# Nanobody design against an Anabaena VapC toxin

The target is a VapC family toxin from a type II toxin-antitoxin system of an unclassified Anabaena, and the sequence used may be just one domain.

Target sequence: MKSEIIIDTSPLVAFIDKSDNFHEWTVEKWKNSRPPLFTCEAVIAESGFLLQNVHGGESAILSLLEAEVIKIPFNLSEEVTVIKQLMQQYQFPCL

The site spans helices and loops, with hydrophobic side chains bordered by charged ones. The binder is a 120-residue nanobody that meets it with all three CDR loops and part of its framework. Numbering is sequential along each chain and follows no antibody scheme.

Starting nanobody: EVQLVESGGGLVQAGGSLRLSCAASGFTLSNSFVYWYRQAPGKEREWVAAIYPDGITDYADSVKGRFTISRDNSKNTVYLQMNSLKPEDTAVYYCNVLDLDSEDGLKSYWGQGTQVTVSS

Co-folded model of the target and the binder:
Amino acid sequence: MKSEIIIDTSPLVAFIDKSDNFHEWTVEKWKNSRPPLFTCEAVIAESGFLLQNVHGGESAILSLLEAEVIKIPFNLSEEVTVIKQLMQQYQFPCL
Amino acid sequence: EVQLVESGGGLVQAGGSLRLSCAASGFTLSNSFVYWYRQAPGKEREWVAAIYPDGITDYADSVKGRFTISRDNSKNTVYLQMNSLKPEDTAVYYCNVLDLDSEDGLKSYWGQGTQVTVSS
Repeated sequence: MKSEIIIDTSPLVAFIDKSDNFHEWTVEKWKNSRPPLFTCEAVIAESGFLLQNVHGGESAILSLLEAEVIKIPFNLSEEVTVIKQLMQQYQFPCL
Repeated sequence: EVQLVESGGGLVQAGGSLRLSCAASGFTLSNSFVYWYRQAPGKEREWVAAIYPDGITDYADSVKGRFTISRDNSKNTVYLQMNSLKPEDTAVYYCNVLDLDSEDGLKSYWGQGTQVTVSS
């Protein structure tokens, strides 16, 4: 697989928020994922909103982007497969 | 206070070996996710290898079987042993650390990079 793993709001928030009921499970699943995990601006914005009351929550989203662990697809011609999957799986949270 | 320093790069002939180091100070690597990335001229930075606190490792297909990531907790250092080097491995190599236990939430740190040049 060519790093075509897609991350949605729930696992992103669970990874960052240590008090989330699924935090530990999400961290374990993260270890089975190879960077980058693809996402979109809508997911980032929703996650930021959900994490605004978590200490360091919005900054953690930025840290994951800086680490290139998560990525918003940028080049449509090279990322069409990933973009199609995001549009199909998440009912257009990314557009 | 927090520092992440790569070393061990250089010029090497194809088929040769190098060991890169990523030494941390100001926090403990043993509880962190550590990644190696590389960036060749004119290309996007790409993930190469990962090591996790429980010792699980993973590798990009292009380096699997040739590169080995390891951690020495007594030296707070992660290594990338690169064997059977090829000219296409020529790149600047970066370590990145995700510190999941930071008091300020999740933090990411990058080293400055170390150049690896493999000549044929």

Every structure here is computed, and every effect on binding is a prediction model's judgment of the interface rather than a measurement. Each design adds one mutation to the best so far, called the incumbent.

Design 1. Gly105 to Thr changes a CDR3 residue that only grazes the target's His55. Predicted affinity is lower. The threonine reaches target Ile16 and Gly56, but binder Glu103 and Leu106 lose their backbone hydrogen bonds to His55 and Ser63. The added side chain probably shifts the loop.

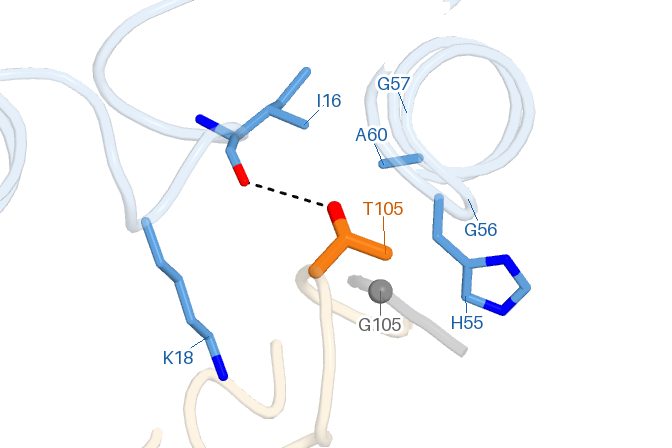
Gly105 to Thr near target Ile16, His55 and Gly56, with the old side chain gray, the new one orange and target residues blue. The close-ups each come from a single predicted structure, whose polar contacts are dashed; a bond that most other predictions lack is treated as absent in the text.

Design 2. Gly105 to Val puts a purely hydrophobic branch at the same spot beside target His55. The modelled interface deteriorates. Valine meets target Ile16 and Gly56, and CDR3 forms new backbone hydrogen bonds, but binder Tyr37 and Arg45 both let go of target Glu68. Local gains seem to come at the framework's expense.

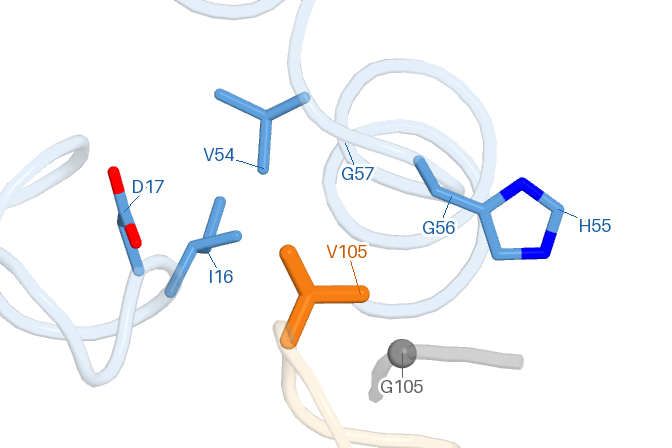
Gly105 to Val among target Ile16, His55 and Gly56.

Design 3. Gly105 to Ile tries a longer branch next to target His55. This is predicted to weaken binding. Isoleucine touches target Ile16, Asp17, Val54, Gly56 and Gly57, yet binder Arg45 loses its salt bridge to Glu68 and binder Glu103 its bond to His55. Extra contact apparently cannot make up for the disturbance.

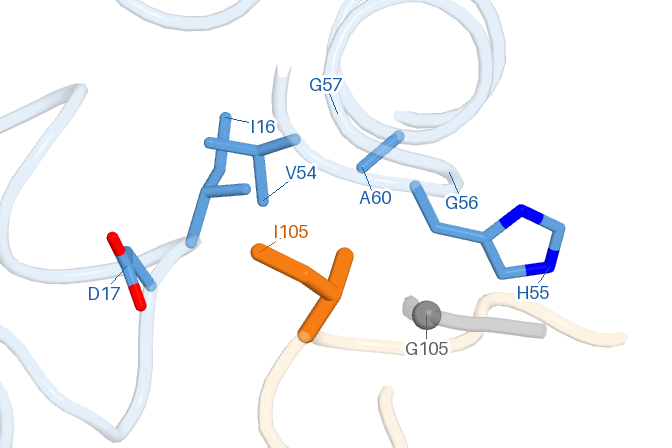
Gly105 to Ile with target Ile16, Asp17, Val54, Gly56 and Gly57.

Design 4. Leu98 to Pro replaces a CDR3 side chain resting against target Leu64 and Val69. The design is far less likely to bind, by the model, which cannot place it reliably. Proline shortens the hydrophobic reach, removes a backbone NH and constrains the chain, any of which could be responsible.

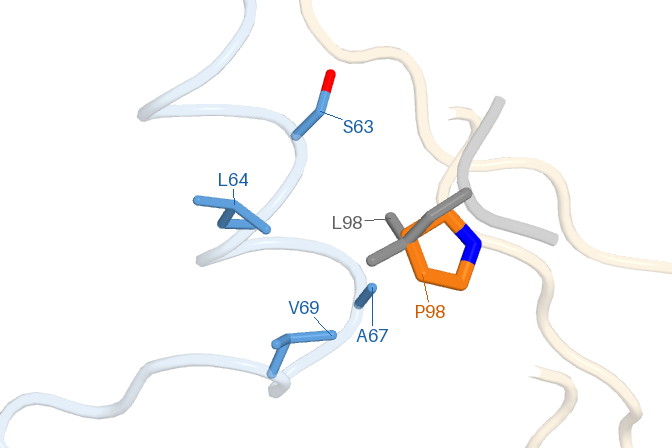
Leu98 to Pro beside target Leu64, Ala67 and Val69.

Design 5. Tyr52 to His alters a CDR2 ring lying along target Lys31. Predicted affinity drops. Histidine still touches Lys31, while binder Tyr37 and Trp110 lose their packing against the distant Glu68. The smaller ring may support the lysine less well, though the link to those remote losses is unclear.

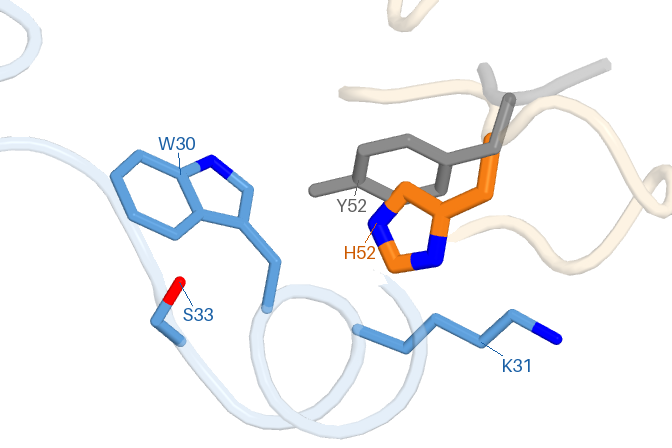
Tyr52 to His near target Trp30, Lys31 and Ser33.

Design 6. Leu106 to Ala trims a CDR3 residue that covers target Phe15, Ala60 and Leu64 and bonds to Ser63 through its backbone. The modelled interface suffers. Alanine retains only the Ala60 contact, and a new salt bridge from binder Asp101 to target Lys18 does not compensate. A methyl group is probably too small for this hydrophobic patch.

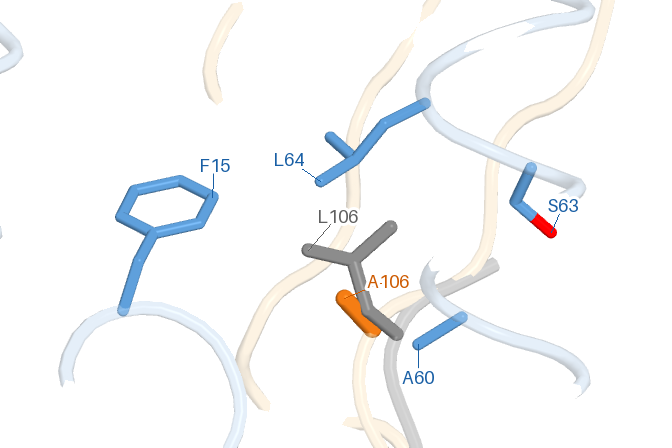
Leu106 to Ala facing target Phe15, Ala60, Ser63 and Leu64.

Design 7. Asp104 to Leu swaps out a CDR3 acid at the fringe of target His55 and Gly56. By the model, the design is less likely to bind. Leucine makes the same marginal contacts, and binder Tyr37 and Trp110 slip off target Glu68. A hydrophobic group with little to bury itself against may be a poor fit here.

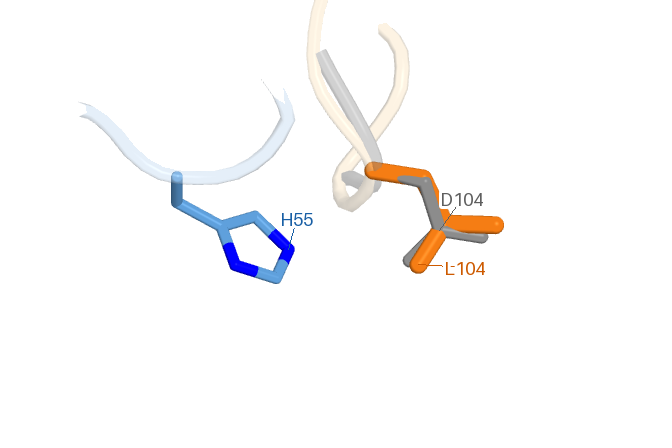
Asp104 to Leu near target His55.

Design 8. Asp101 to Ser removes a CDR3 charge that just brushes target Lys18. The mutation is predicted to weaken binding. Serine stays equally peripheral, and binder Phe33 loses contact with target Lys31. The aspartate's attraction to Lys18 plausibly helps even without close contact.

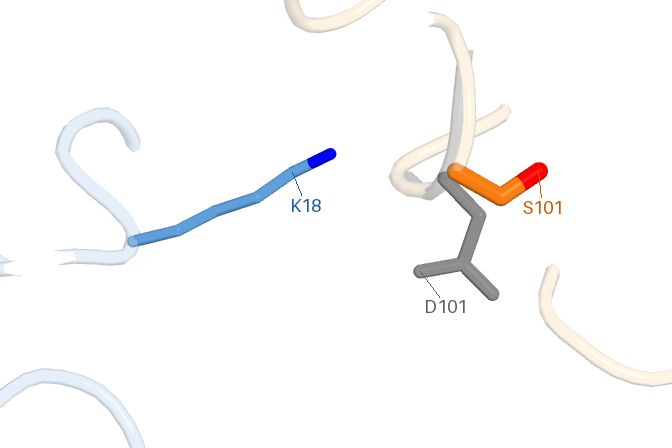
Asp101 to Ser near target Lys18.

Design 9. Leu106 to Ile reshapes the side chain over target Phe15, Ala60 and Leu64 without changing its size. Predicted affinity is higher, and this design becomes the incumbent. Isoleucine keeps Phe15, Ala60 and the backbone bond to Ser63, and leans on Ser63 in place of Leu64. Binder Ser108 gains target Ala67, while binder Phe33 loses Val27. Branching nearer the backbone may seat the loop better while preserving the bulk that alanine lacks.

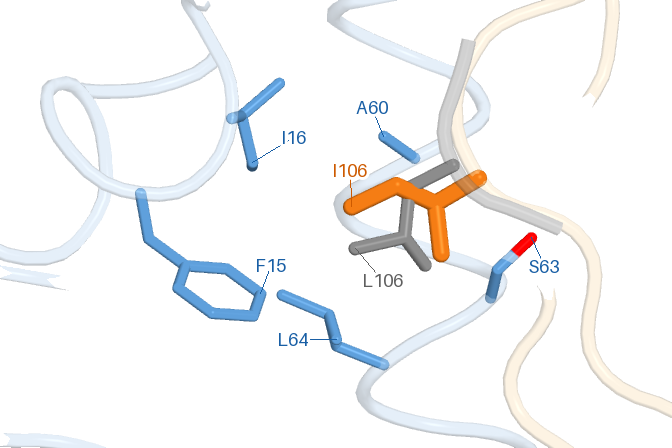
Leu106 to Ile with target Phe15, Ala60, Ser63 and Leu64.

Design 10. Tyr35 to Phe takes the hydroxyl off a CDR1 ring that sits against target Pro35 and Val69. Predicted affinity falls sharply, and the model finds no dependable binding arrangement. The hydroxyl appears important, but the incumbent's contacts do not show why, since it makes no hydrogen bond to the target there.

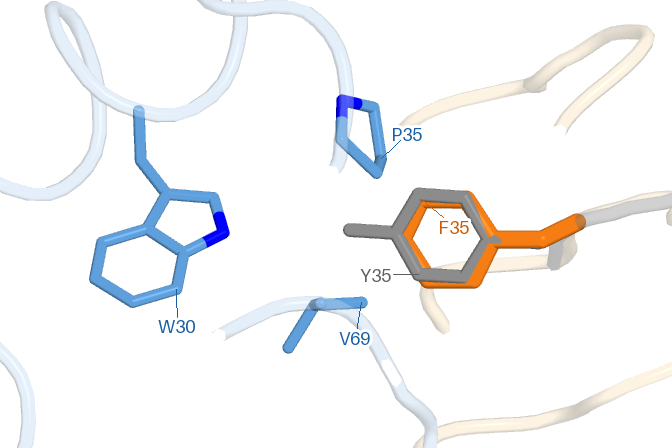
Tyr35 to Phe, laid onto the earlier design's pose, with target Trp30, Pro35 and Val69.

Design 11. Gly105 to Ala adds just a methyl group where the incumbent skims target His55 and Gly56. The modelled interface deteriorates. Alanine touches Gly56 and binder Tyr35 gains a hydrogen bond to target Trp30, but binder Glu103 releases His55, and binder Tyr37 and Arg45 release Glu68. The loop may need glycine's backbone freedom or its lack of bulk.

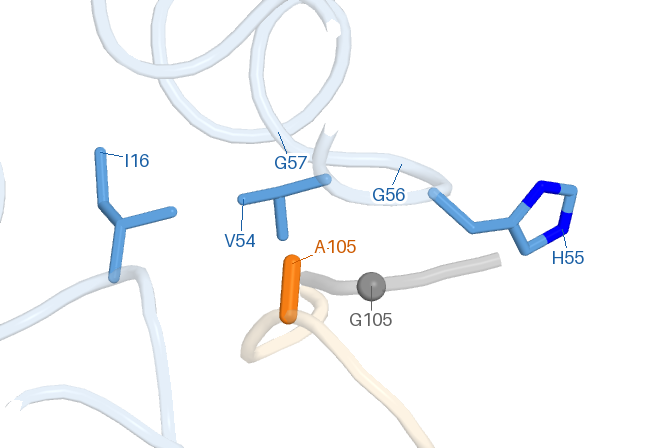
Gly105 to Ala near target Ile16, His55 and Gly56.

Design 12. Tyr35 to Arg exchanges the ring on target Pro35 and Val69 for a long, positive side chain. The model rates this design much less likely to bind and gives it no trustworthy placement. Arginine is polar and phenylalanine aromatic, but neither substitutes, which suggests the position needs ring and hydroxyl together.

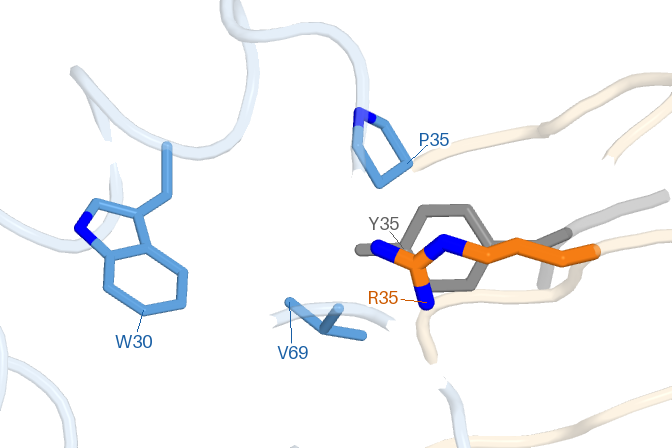
Tyr35 to Arg with target Trp30, Pro35 and Val69.

Design 13. Asp104 to Gln neutralizes a residue in loose contact with target His55, Gly56 and Ser59. Predicted affinity is essentially unchanged, so the incumbent stays. Glutamine remains at the edge of His55 and Gly56. Taken with the leucine result, this suggests polarity matters here more than charge.

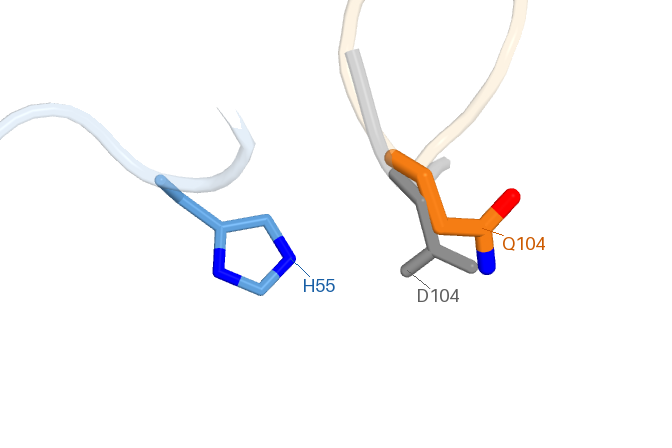
Asp104 to Gln near target His55.

Design 14. Gly105 to Ser brings a small polar group to the position bordering target His55 and Gly56. It is predicted to weaken binding greatly. Serine touches target Ile16 and bonds to the His55 backbone, but binder Glu103 loses its own bond to His55, binder Arg45 loses Glu68 and binder Asn96 loses Ala67. Loop displacement is again plausible, though the contacts do not explain why the penalty is so large.

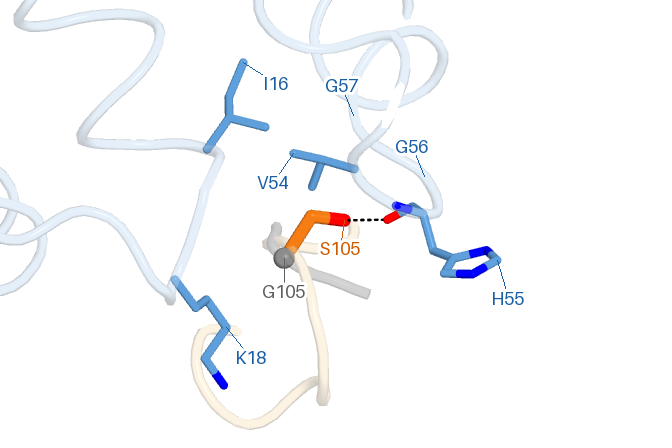
Gly105 to Ser, with the old binder laid onto the new pose, near target Ile16, His55 and Gly56.

Design 15. Asp58 to Asn removes the charge from a CDR2 residue that lies against target Arg34 and forms a salt bridge with it. The modelled interface improves, making this the new incumbent. Asparagine bonds to the backbone of target Ser33 instead, and binder Tyr35 gains a hydrogen bond to Trp30, while binder Tyr59 loses its backbone bond to Arg34. The new bonds may outweigh the lost bridge, particularly as binder Asp61 still pairs with Arg34.

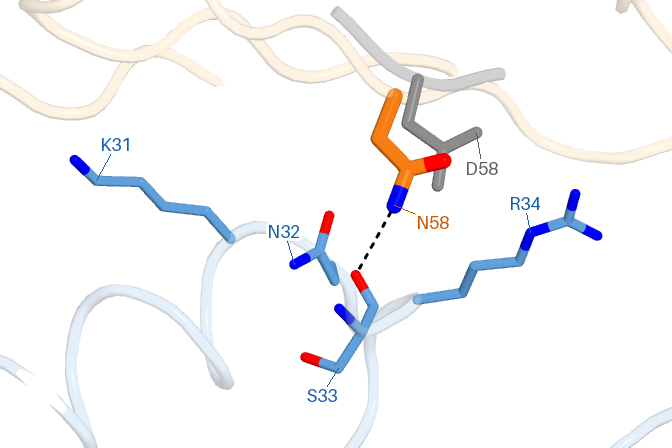
Asp58 to Asn beside target Asn32, Ser33 and Arg34.

Design 16. Glu103 to Asp shortens a CDR3 residue whose backbone bonds to target His55. The modelled interface holds about level, and the mutation is not kept. The bond survives, presumably because it does not depend on side-chain length.

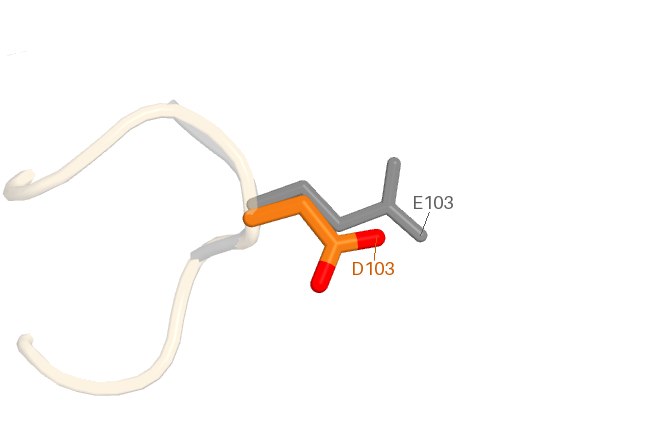
Glu103 to Asp, with no target residue close enough to be drawn.

The best overall is design 15, which carries Leu106 to Ile and Asp58 to Asn. Its interface is confidently modelled, and its predicted affinity is far higher than the starting nanobody's.

Final nanobody: EVQLVESGGGLVQAGGSLRLSCAASGFTLSNSFVYWYRQAPGKEREWVAAIYPDGITNYADSVKGRFTISRDNSKNTVYLQMNSLKPEDTAVYYCNVLDLDSEDGIKSYWGQGTQVTVSS

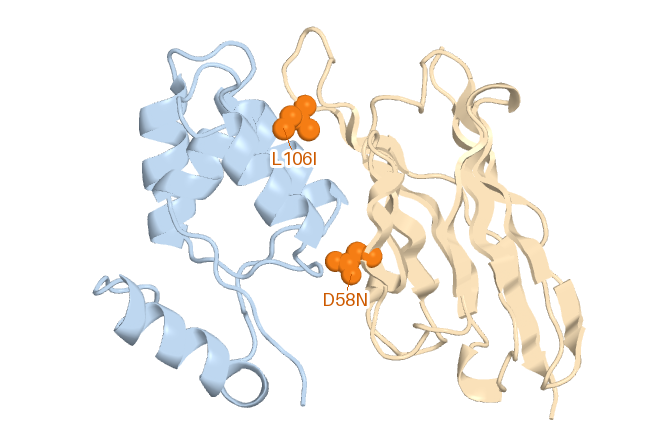
The final complex, with the target pale blue, the binder pale orange and the side chains that differ from the start as orange spheres.

The predictions favor a binder that covers the target's hydrophobic surface with Ile106 over Phe15, Ala60 and Leu64, and Leu98 over Leu64, Ala67 and Val69. They favor tyrosine at binder position 35, against Pro35 and Val69 and bonded to Trp30, and at position 52 along Lys31. At the polar edges they prefer neutral Asn58 by the target's Ser33 backbone and acidic Asp101 near Lys18, while binder position 103 accepts either acid and 104 accepts Asp or Gln. The framework's hold on target Glu68, through Tyr37, Arg45 and Trp110, is untested by mutation but frays in many designs predicted to be weaker.

The changes to avoid, by the model, are proline at binder position 98, replacing Tyr35, shrinking Tyr52 or residue 106, serine at 101 and leucine at 104. Gly105 is best left alone, since every side chain tried there adds local contacts yet lowers predicted affinity.